# Substitutions in a nanobody against a UPF0033 domain-containing protein

The target was the UPF0033 domain-containing protein from Piscirickettsiaceae, and the binder was a nanobody. Residues are numbered sequentially along each chain shown.

Target: MTPTDNTDQNANPLFVDARGLKCPMPVIKLQQAIRQLKNGSEIASKTSRDTCQIIMACTDAGAPKDIESWCRVNRHTFLGCEPADDGYQCRIEVTL

Starting nanobody, the first reference: EVQLVESGGGLVQAGGSLRLSCVASGISISDSILAWYRQPPGNERDWVATILVESPYYADSVKGRFTVSRDNAKNTLYLQMNSLEPEDTATYYCWDVDDDIWGQGTLVTVSS

The predicted pose of the binder on its target:
């Protein structure tokens, strides 16, 4: 029962703030974050499962659909979007 | 290492057409997001167009007149500009979102 100490699986999700941005900018920010994860030295370190989660905040009503479609084509897992204060929080799992 | 080289700019009369190219090296454009921006004289850089997941997106000011495309074999992003207007006068840049790298720009001047 160590919700914050595990460095595998769900440890250290990356937060990306795309609130206030209109399409296609939230997807551009998401791609930039994913590229940084894949190019980062943490990929080479030790992770045996090679996955990382991204939490993306957005406010454009079109963003969740664009994000889901983009994830499907690029073989990332779209875990869903939940309503938040004045927008959405979407969760994506990236296979590295 | 990563380089973007824009070309194809020039002087054209209103109503004319130009095709810009952005040749990339050090990256594969099929793995990257490249975008076209432009900087009118005395103004900030403004987004023009990009391709996401094979779908083109355009700023409202250029919809229906500009077409973005790419050729992965040549590692090149294109911008076909039709029905050019004097307000399209700007230096046009290619931007690699992942690496935050800009090309040197190519000047487009549209005269009336």
């Amino acid at each position: 029962m160590t919700p914050t100490d595990n460095t595998d699986q769900n440890a250290n999700p990356l937060f990306v703030d795309a609130r206030g941005l209109k399409c296609p900018m939230p997807v551009i920010k998401l791609q930039q974050a994913i590229r940084q994860l894949k190019n980062g030295s943490e990929i080479a370190s030790k992770t045996s499962r090679d996955t990382c989660q991204i939490i993306m905040a957005c406010t454009d009503a079109g963003a969740p659909k664009d994000i889901e479609s983009w994830c499907r084509v690029n073989r990332h897992t779209f875990l869903g979007c939940e309503p938040a204060d004045d927008g959405y929080q979407c969760r994506i799992e990236v296979t590295l | 290492e990563v380089q973007l080289v824009e070309s194809g700019g020039g002087l054209v009369q209103a109503g004319g057409s130009l095709r810009l190219s952005c040749v990339a090296s050090g990256i594969s454009i099929s793995d990257s997001i490249l975008a076209w921006y432009r900087q009118p004289p005395g103004n900030e850089r403004d987004w023009v167009a990009t391709i996401l997941v094979e779908s083109p997106y355009y700023a409202d000011s250029v919809k229906g007149r500009f077409t973005v495309s790419r050729d992965n074999a040549k590692n090149t992003l294109y911008l076909q500009m039709n029905s050019l207007e004097p307000e399209d006068t700007a230096t046009y840049y290619c931007w690699d979102v992942d690496d935050d790298i800009w090309g040197q720009g190519t000047l487009v001047t549209v005269s009336s």

The structures were modelled, and every effect on binding reported here is a computed estimate, not a laboratory measurement.

## L52F

For the binder in complex with the target, the L52F variant was predicted to be an affinity-reducing change. L52 lies in CDR2 of the binder, where it packed against target V27. The mutant could not be placed reliably on the target, so no contact can be assigned to F52. The larger, rigid aromatic ring may not have fitted where leucine had. The reference was unchanged.

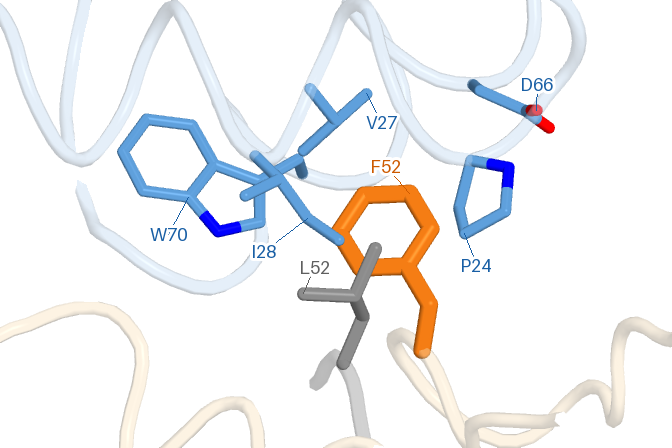
Close-up of L52F near target residues P24, V27, I28, D66 and W70, with the old side chain in gray, the new one in orange and the target's residues in blue. Dashes in these pictures mark polar contacts in a single prediction; the text counts only contacts that most of the models share.

## L52T and D98T

With L52T and D98T together, the binder was predicted to hold the target less firmly. In the reference, L52 packed against target V27, while D98 in CDR3 formed a salt bridge with target R35. Neither threonine had a dependable modelled position. Threonine is smaller and more polar than leucine, and it lacks the charge of aspartate, so both contacts were probably weakened. The pair does not show which loss mattered more. The starting nanobody remained the reference.

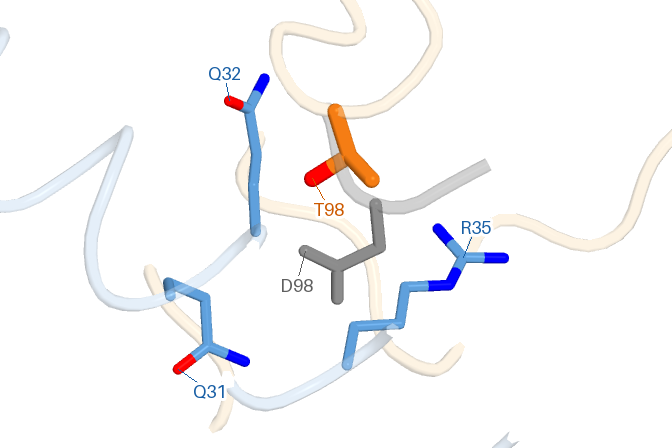
Close-up of D98T near target residues Q31, Q32 and R35.

## V53L

In silico, V53L should raise affinity for the target. V53, in CDR2, had packed against target V73. In the mutant, L53 packed against target Q31 instead, and the binder's W95 gained a contact with target M25. The longer aliphatic side chain probably offered more surface for packing. V53L was carried forward into the new reference.

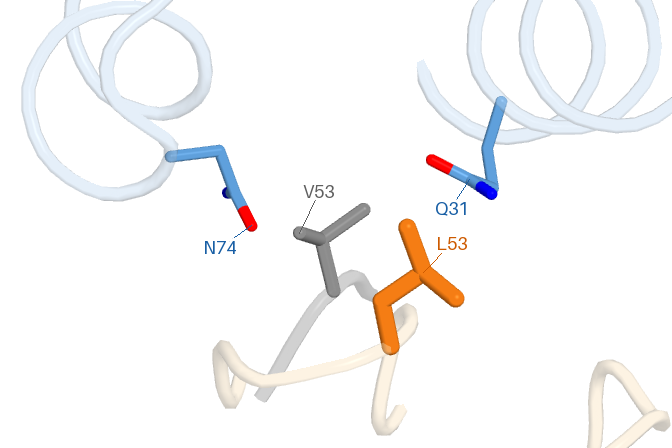
Close-up of V53L near target residues Q31 and N74, with the old binder laid onto the new pose.

## I33L and S55K

I33L and S55K were evaluated together for their effect on binding to the target, and the predicted call was favorable. I33, in CDR1, had packed against target I28, Q31 and Q32; L33 packed against I28 and W70. S55, in CDR2, had hydrogen-bonded to target N74, whereas K55 made no lasting contact. The whole pose shifted. Binder residues W47, T50 and L52 gained contacts with target M25, P24 and P24 respectively, while the backbone hydrogen bond from D31 to target R35 was lost. The gain may reflect this broader nonpolar packing, but it cannot be assigned to either substitution alone. Both entered the reference.

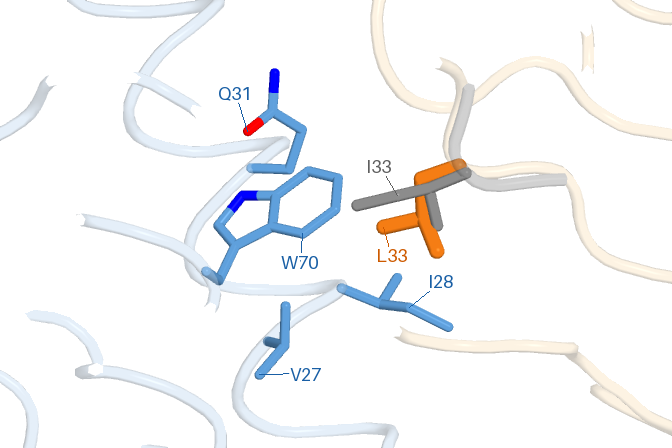
Close-up of I33L near target residues V27, I28, Q31 and W70, with the old binder laid onto the new pose.

## L52F, in the shifted pose

For the binder in complex with the target, the L52F variant was predicted to be a strongly affinity-reducing change. By now L52 packed against target P24, V27, D66 and W70, a fuller set of neighbors than in the starting nanobody. The model again gave F52 no trustworthy position. A bulky ring was probably hard to accommodate among so many neighbors. Leucine was retained.

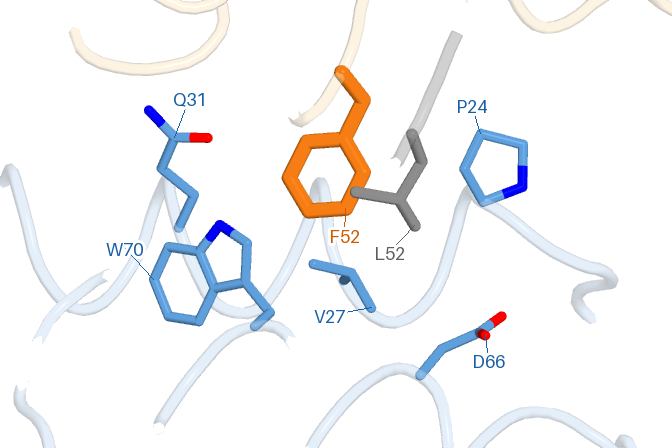
Close-up of L52F near target residues P24, V27, Q31, D66 and W70.

## Y57V

With Y57V, the binder was predicted to hold the target about as firmly as before. Y57, in CDR2, packed against target C23 and P24 and hydrogen-bonded to target D66. V57 kept only the packing on C23, and the neighboring T50 lost its contact with P24. Valine has no hydroxyl group with which to replace the hydrogen bond, yet the computed effect was neutral; the contacts do not explain why. The substitution was not carried forward.

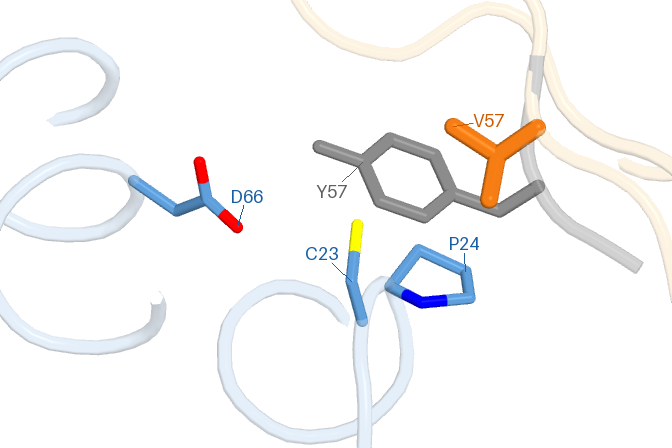
Close-up of Y57V near target residues C23, P24 and D66.

## Y57V and V97Q

In silico, Y57V combined with V97Q should greatly lower affinity for the target. V97, in CDR3, packed against target I28 and Q31, and Y57 held the contacts just described. The mutant's placement was too uncertain to show what replaced them. Since Y57V alone had been neutral, suspicion falls on V97Q or on the combination. Polar glutamine was probably a poor substitute for valine beside I28. The reference stood.

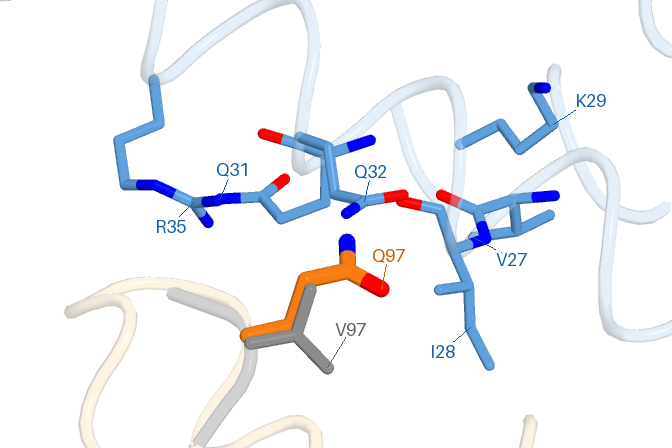
Close-up of V97Q near target residues V27, I28, K29, Q31, Q32 and R35, with the variant laid onto the earlier design's pose.

## L33Y and V97Y

L33Y and V97Y were evaluated together for their effect on binding to the target, and the predicted call was strongly unfavorable. L33 packed against target I28 and W70, and V97 against target I28 and Q31. Neither tyrosine could be located with confidence. Two much larger side chains were introduced near I28, and crowding is a plausible cause, though the separate contributions are unknown. Neither was kept.

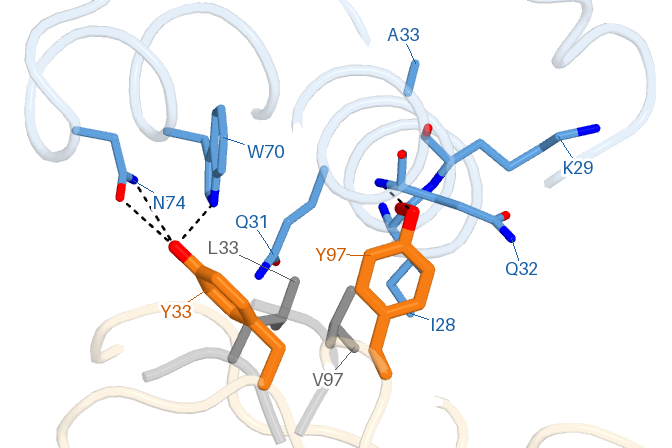
Close-up of L33Y and V97Y near target residues I28, K29, Q31, Q32, A33, W70 and N74.

## L53A and W95I

For the binder in complex with the target, the L53A and W95I variant was predicted to be a strongly affinity-reducing change. In the reference, L53 packed against target S69, W70 and V73, and W95 in CDR3 packed against target I28 and Q32. The model did not settle on a position for either replacement. Both are smaller than the residues they replaced, so packing surface was probably lost, but the share due to each is unresolved. The reference kept L53 and W95.

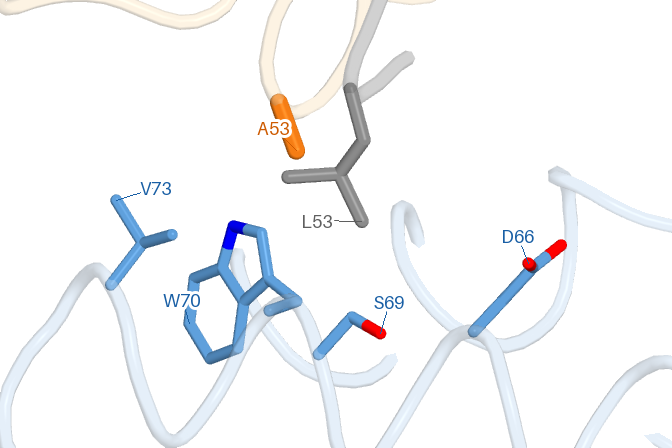
Close-up of L53A near target residues D66, S69, W70 and V73.

## L33S, T50I and Y57N

With L33S, T50I and Y57N, the binder was predicted to hold the target far less firmly. L33 packed against target I28 and W70, T50 in CDR2 against P24, and Y57 against C23 and P24 with a hydrogen bond to D66. None of these contacts could be followed into the mutant, whose pose was unreliable. Small, polar serine was probably unsuited to the nonpolar surroundings of L33, but the three effects cannot be separated. All three substitutions were dropped.

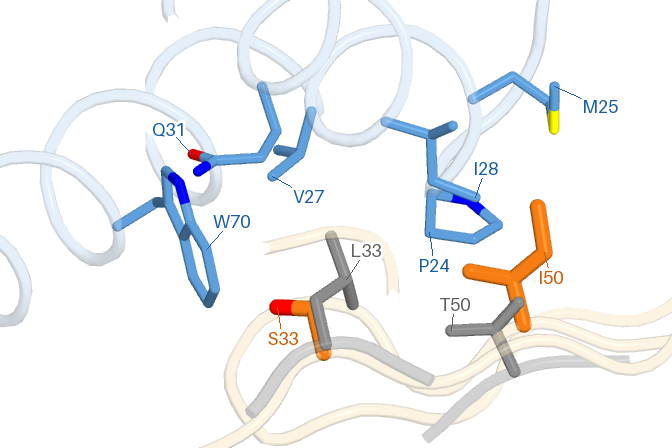
Close-up of L33S and T50I near target residues P24, M25, V27, I28, Q31 and W70, with the variant laid onto the earlier design's pose.

## Y57S, D98F and D100R

In silico, the combination of Y57S, D98F and D100R should greatly lower affinity for the target. D98 packed against and hydrogen-bonded to target Q31, D100 in CDR3 formed a salt bridge with target R35, and Y57 made its usual contacts with C23, P24 and D66. The mutant had no dependable pose. D100R put a positive charge where a negative one had faced R35, so repulsion is a likely contributor. The result does not judge D98F or Y57S individually. The reference was unchanged.

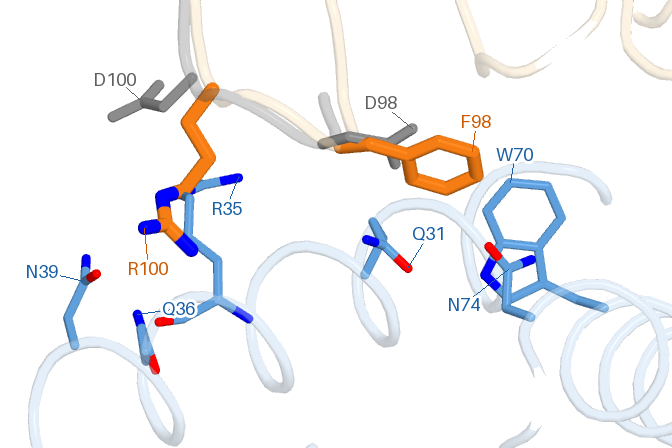
Close-up of D98F and D100R near target residues Q31, R35, Q36, N39, W70 and N74, with the variant laid onto the earlier design's pose.

## Y57V, D98N and D100S

Y57V, D98N and D100S were evaluated together for their effect on binding to the target, and the predicted call was unfavorable. V57 kept its packing on target C23 and P24 but lost the hydrogen bond to D66. N98 preserved both interactions with Q31 and added a backbone hydrogen bond to R35. S100, however, had only a marginal contact with R35, where D100 had formed a salt bridge. A separate salt bridge between binder D60 and target K22 also disappeared. Loss of charge pairing is the likeliest explanation, though the substitutions were not isolated. None was adopted.

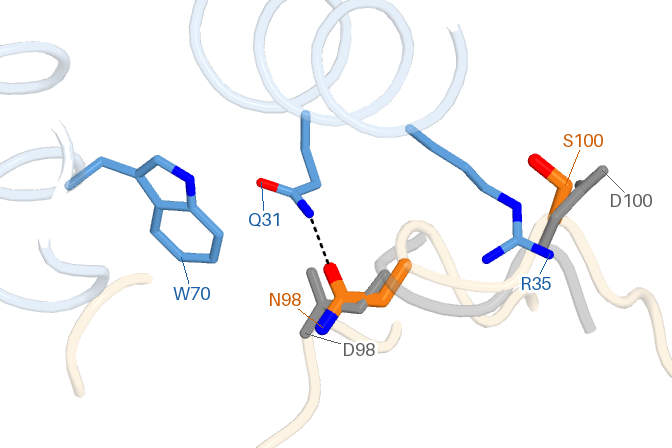
Close-up of D98N and D100S near target residues Q31, R35 and W70.

## T50L, V97P and D99N

For the binder in complex with the target, the T50L, V97P and D99N variant was predicted to be a strongly affinity-reducing change. T50 packed against target P24 and V97 against target I28 and Q31, while D99 in CDR3 only grazed R35. The new contacts could not be read from the uncertain model. Proline restricts the backbone and may have disturbed CDR3, but the other two substitutions cannot be excluded as causes. The reference was retained.

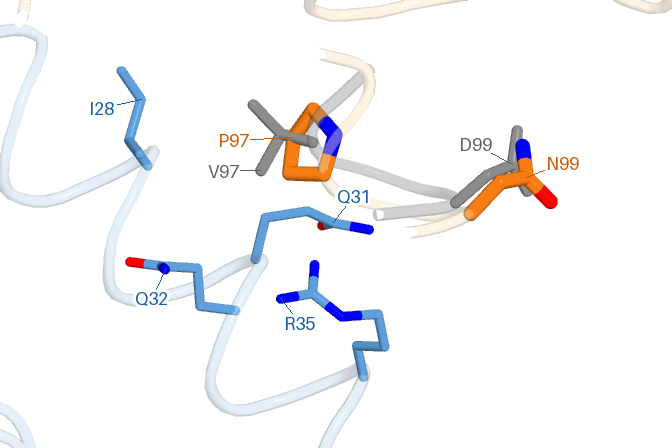
Close-up of V97P and D99N near target residues I28, Q31, Q32 and R35, with the variant laid onto the earlier design's pose.

## L33R and Y57L

With L33R and Y57L, the binder was predicted to hold the target far less firmly. L33 packed against target I28 and W70; Y57 packed against C23 and P24 and hydrogen-bonded to D66. The model offered no credible placement for either new side chain. Arginine brought a charge into a largely nonpolar contact, and leucine could not replace the tyrosine's hydrogen bond. Either may have contributed. Both were set aside.

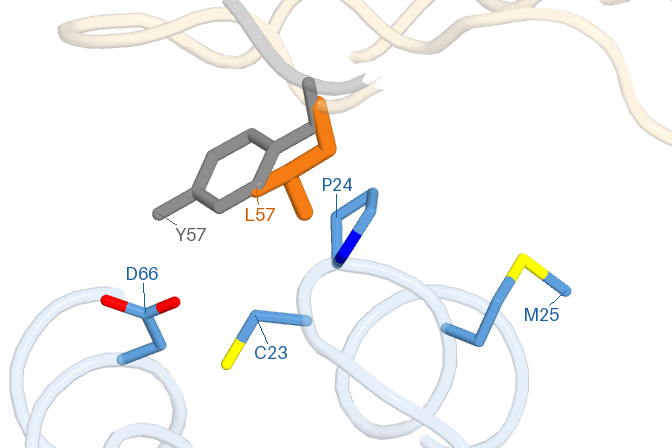
Close-up of Y57L near target residues C23, P24, M25 and D66, with the variant laid onto the earlier design's pose.

## L53F

In silico, L53F should lower affinity for the target. L53 packed against target S69, W70 and V73, and F53 packed against the same three residues. The listed contacts therefore do not explain the loss. Leucine remained in the reference.

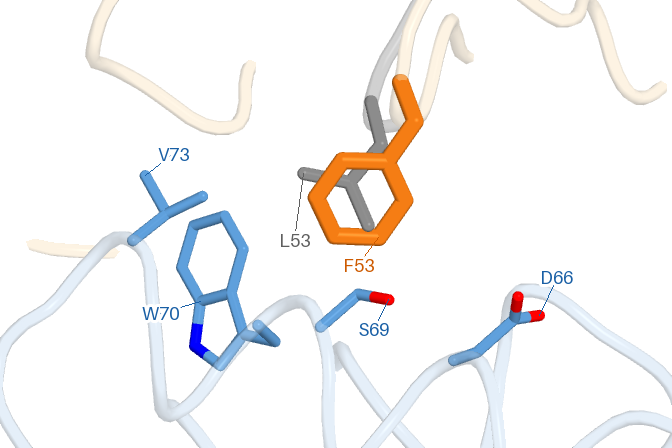
Close-up of L53F near target residues D66, S69, W70 and V73.

## D98F and D99Y

D98F and D99Y were evaluated together for their effect on binding to the target, and the predicted call was favorable. D98 had packed against and hydrogen-bonded to target Q31. F98 gave up the hydrogen bond but packed against both Q31 and W70. D99 had made only a slight contact with R35, and Y99 made no lasting one. Aromatic packing by F98 probably helped, although D99Y was not tested separately. Both substitutions joined the reference.

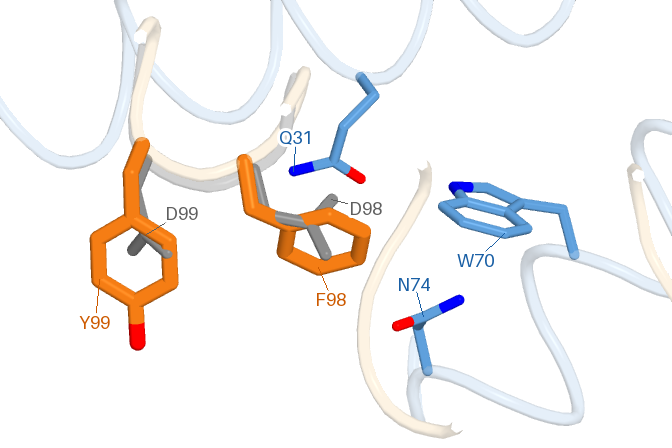
Close-up of D98F and D99Y near target residues Q31, W70 and N74.

## S30K and S32N

For the binder in complex with the target, the S30K and S32N variant was predicted to be an affinity-neutral change. Both positions are in CDR1, and neither had a lasting target contact before or after substitution. Elsewhere, T50 lost its packing on target P24 and L52 its packing on D66, without a clear computed penalty. The pair was not carried forward.

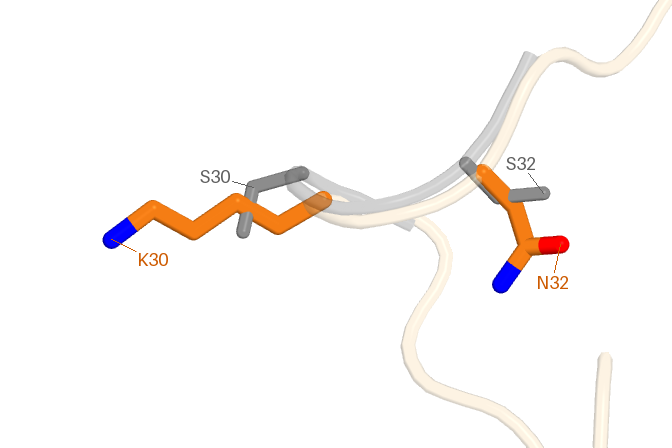
Close-up of S30K and S32N, with no target residue close enough to be drawn.

## S30K, D31N and P56L

With S30K, D31N and P56L, the binder was predicted to hold the target more firmly. K30 in CDR1 and L56 in CDR2 made no lasting target contact, and N31 in CDR1 only brushed W70 and V73. The clearer changes lay elsewhere: L33 gained packing on V27, K55 formed a salt bridge with D66, and F98 made a backbone hydrogen bond to R35. L52 lost its contact with P24, and W95 its contact with Q32. The new charge pair may have helped, but the contacts do not show which substitution brought it about. All three were carried forward.

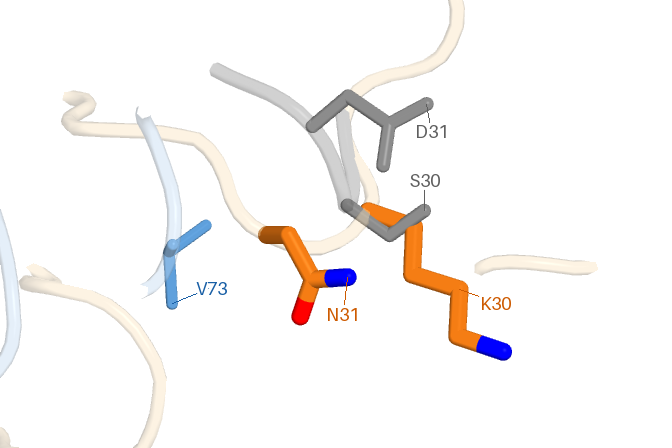
Close-up of S30K and D31N near target residue V73, with the old binder laid onto the new pose.

## E54T

In silico, E54T should not appreciably alter affinity for the target. E54, in CDR2, had no lasting target contact, and neither did T54. A neutral result is consistent with a position away from the modelled contacts. E54 was kept.

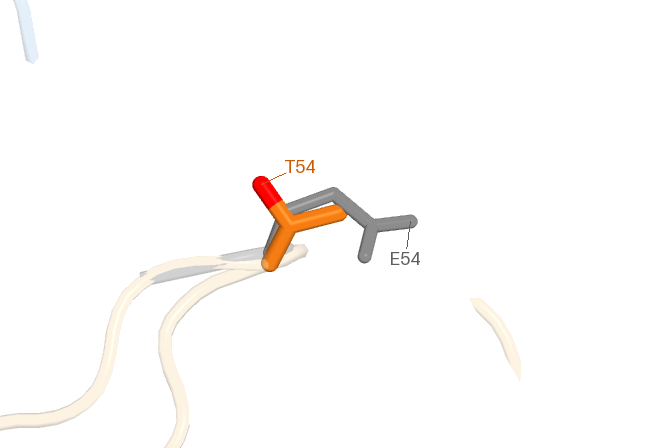
Close-up of E54T, with no target residue close enough to be drawn.

## The final design

The best design was the mutant that introduced S30K, D31N and P56L, which also carried I33L, V53L, S55K, D98F and D99Y.

Final nanobody: EVQLVESGGGLVQAGGSLRLSCVASGISIKNSLLAWYRQPPGNERDWVATILLEKLYYADSVKGRFTVSRDNAKNTLYLQMNSLEPEDTATYYCWDVFYDIWGQGTLVTVSS

It was predicted to bind far better than the starting nanobody, and its interface was modelled with moderate confidence.

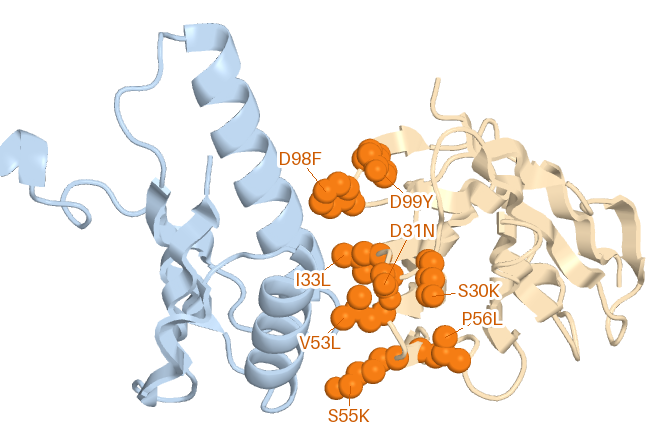
The whole final complex, with the target in pale blue, the binder in pale orange and the side chains that differ from the start as orange spheres.

## What this target wants from a binder

The predictions favor a nonpolar core in the binder, bordered by a few well-placed charges. L33, L52 and L53 packed around target V27, I28, W70 and V73, and medium-sized aliphatic side chains appeared to suit them. At position 52, phenylalanine was unfavorable in both backgrounds. At 53, leucine was preferred to valine and phenylalanine. At 33, leucine arrived in a favorable pair, while tyrosine, serine and arginine appeared only in unfavorable combinations.

In CDR3, V97 is best left as a small aliphatic residue beside I28 and Q31: glutamine, tyrosine and proline all occurred in strongly unfavorable mutants, though never alone. W95 also merits retention, with the caution that its only replacement was paired with L53A. F98 is a reasonable choice for packing on Q31 and W70, but D98F succeeded only alongside D99Y and did not rescue the mutant containing D100R.

Charge should complement the target. An acidic residue at 100 suits R35, and both combinations that removed it were unfavorable. K55 can pair with D66, although that contact appeared only after later substitutions. Y57 also reached D66, yet Y57V alone was neutral, so its hydrogen bond seems useful rather than essential. T50 and W47 packed near P24; changes at T50 were tested only in failing combinations, and W47 was never varied.

The predictions therefore advise against large rings at 52 or 53, polar or charged groups at 33, and positive charge facing R35. Positions without lasting contacts, such as 54, appear more tolerant.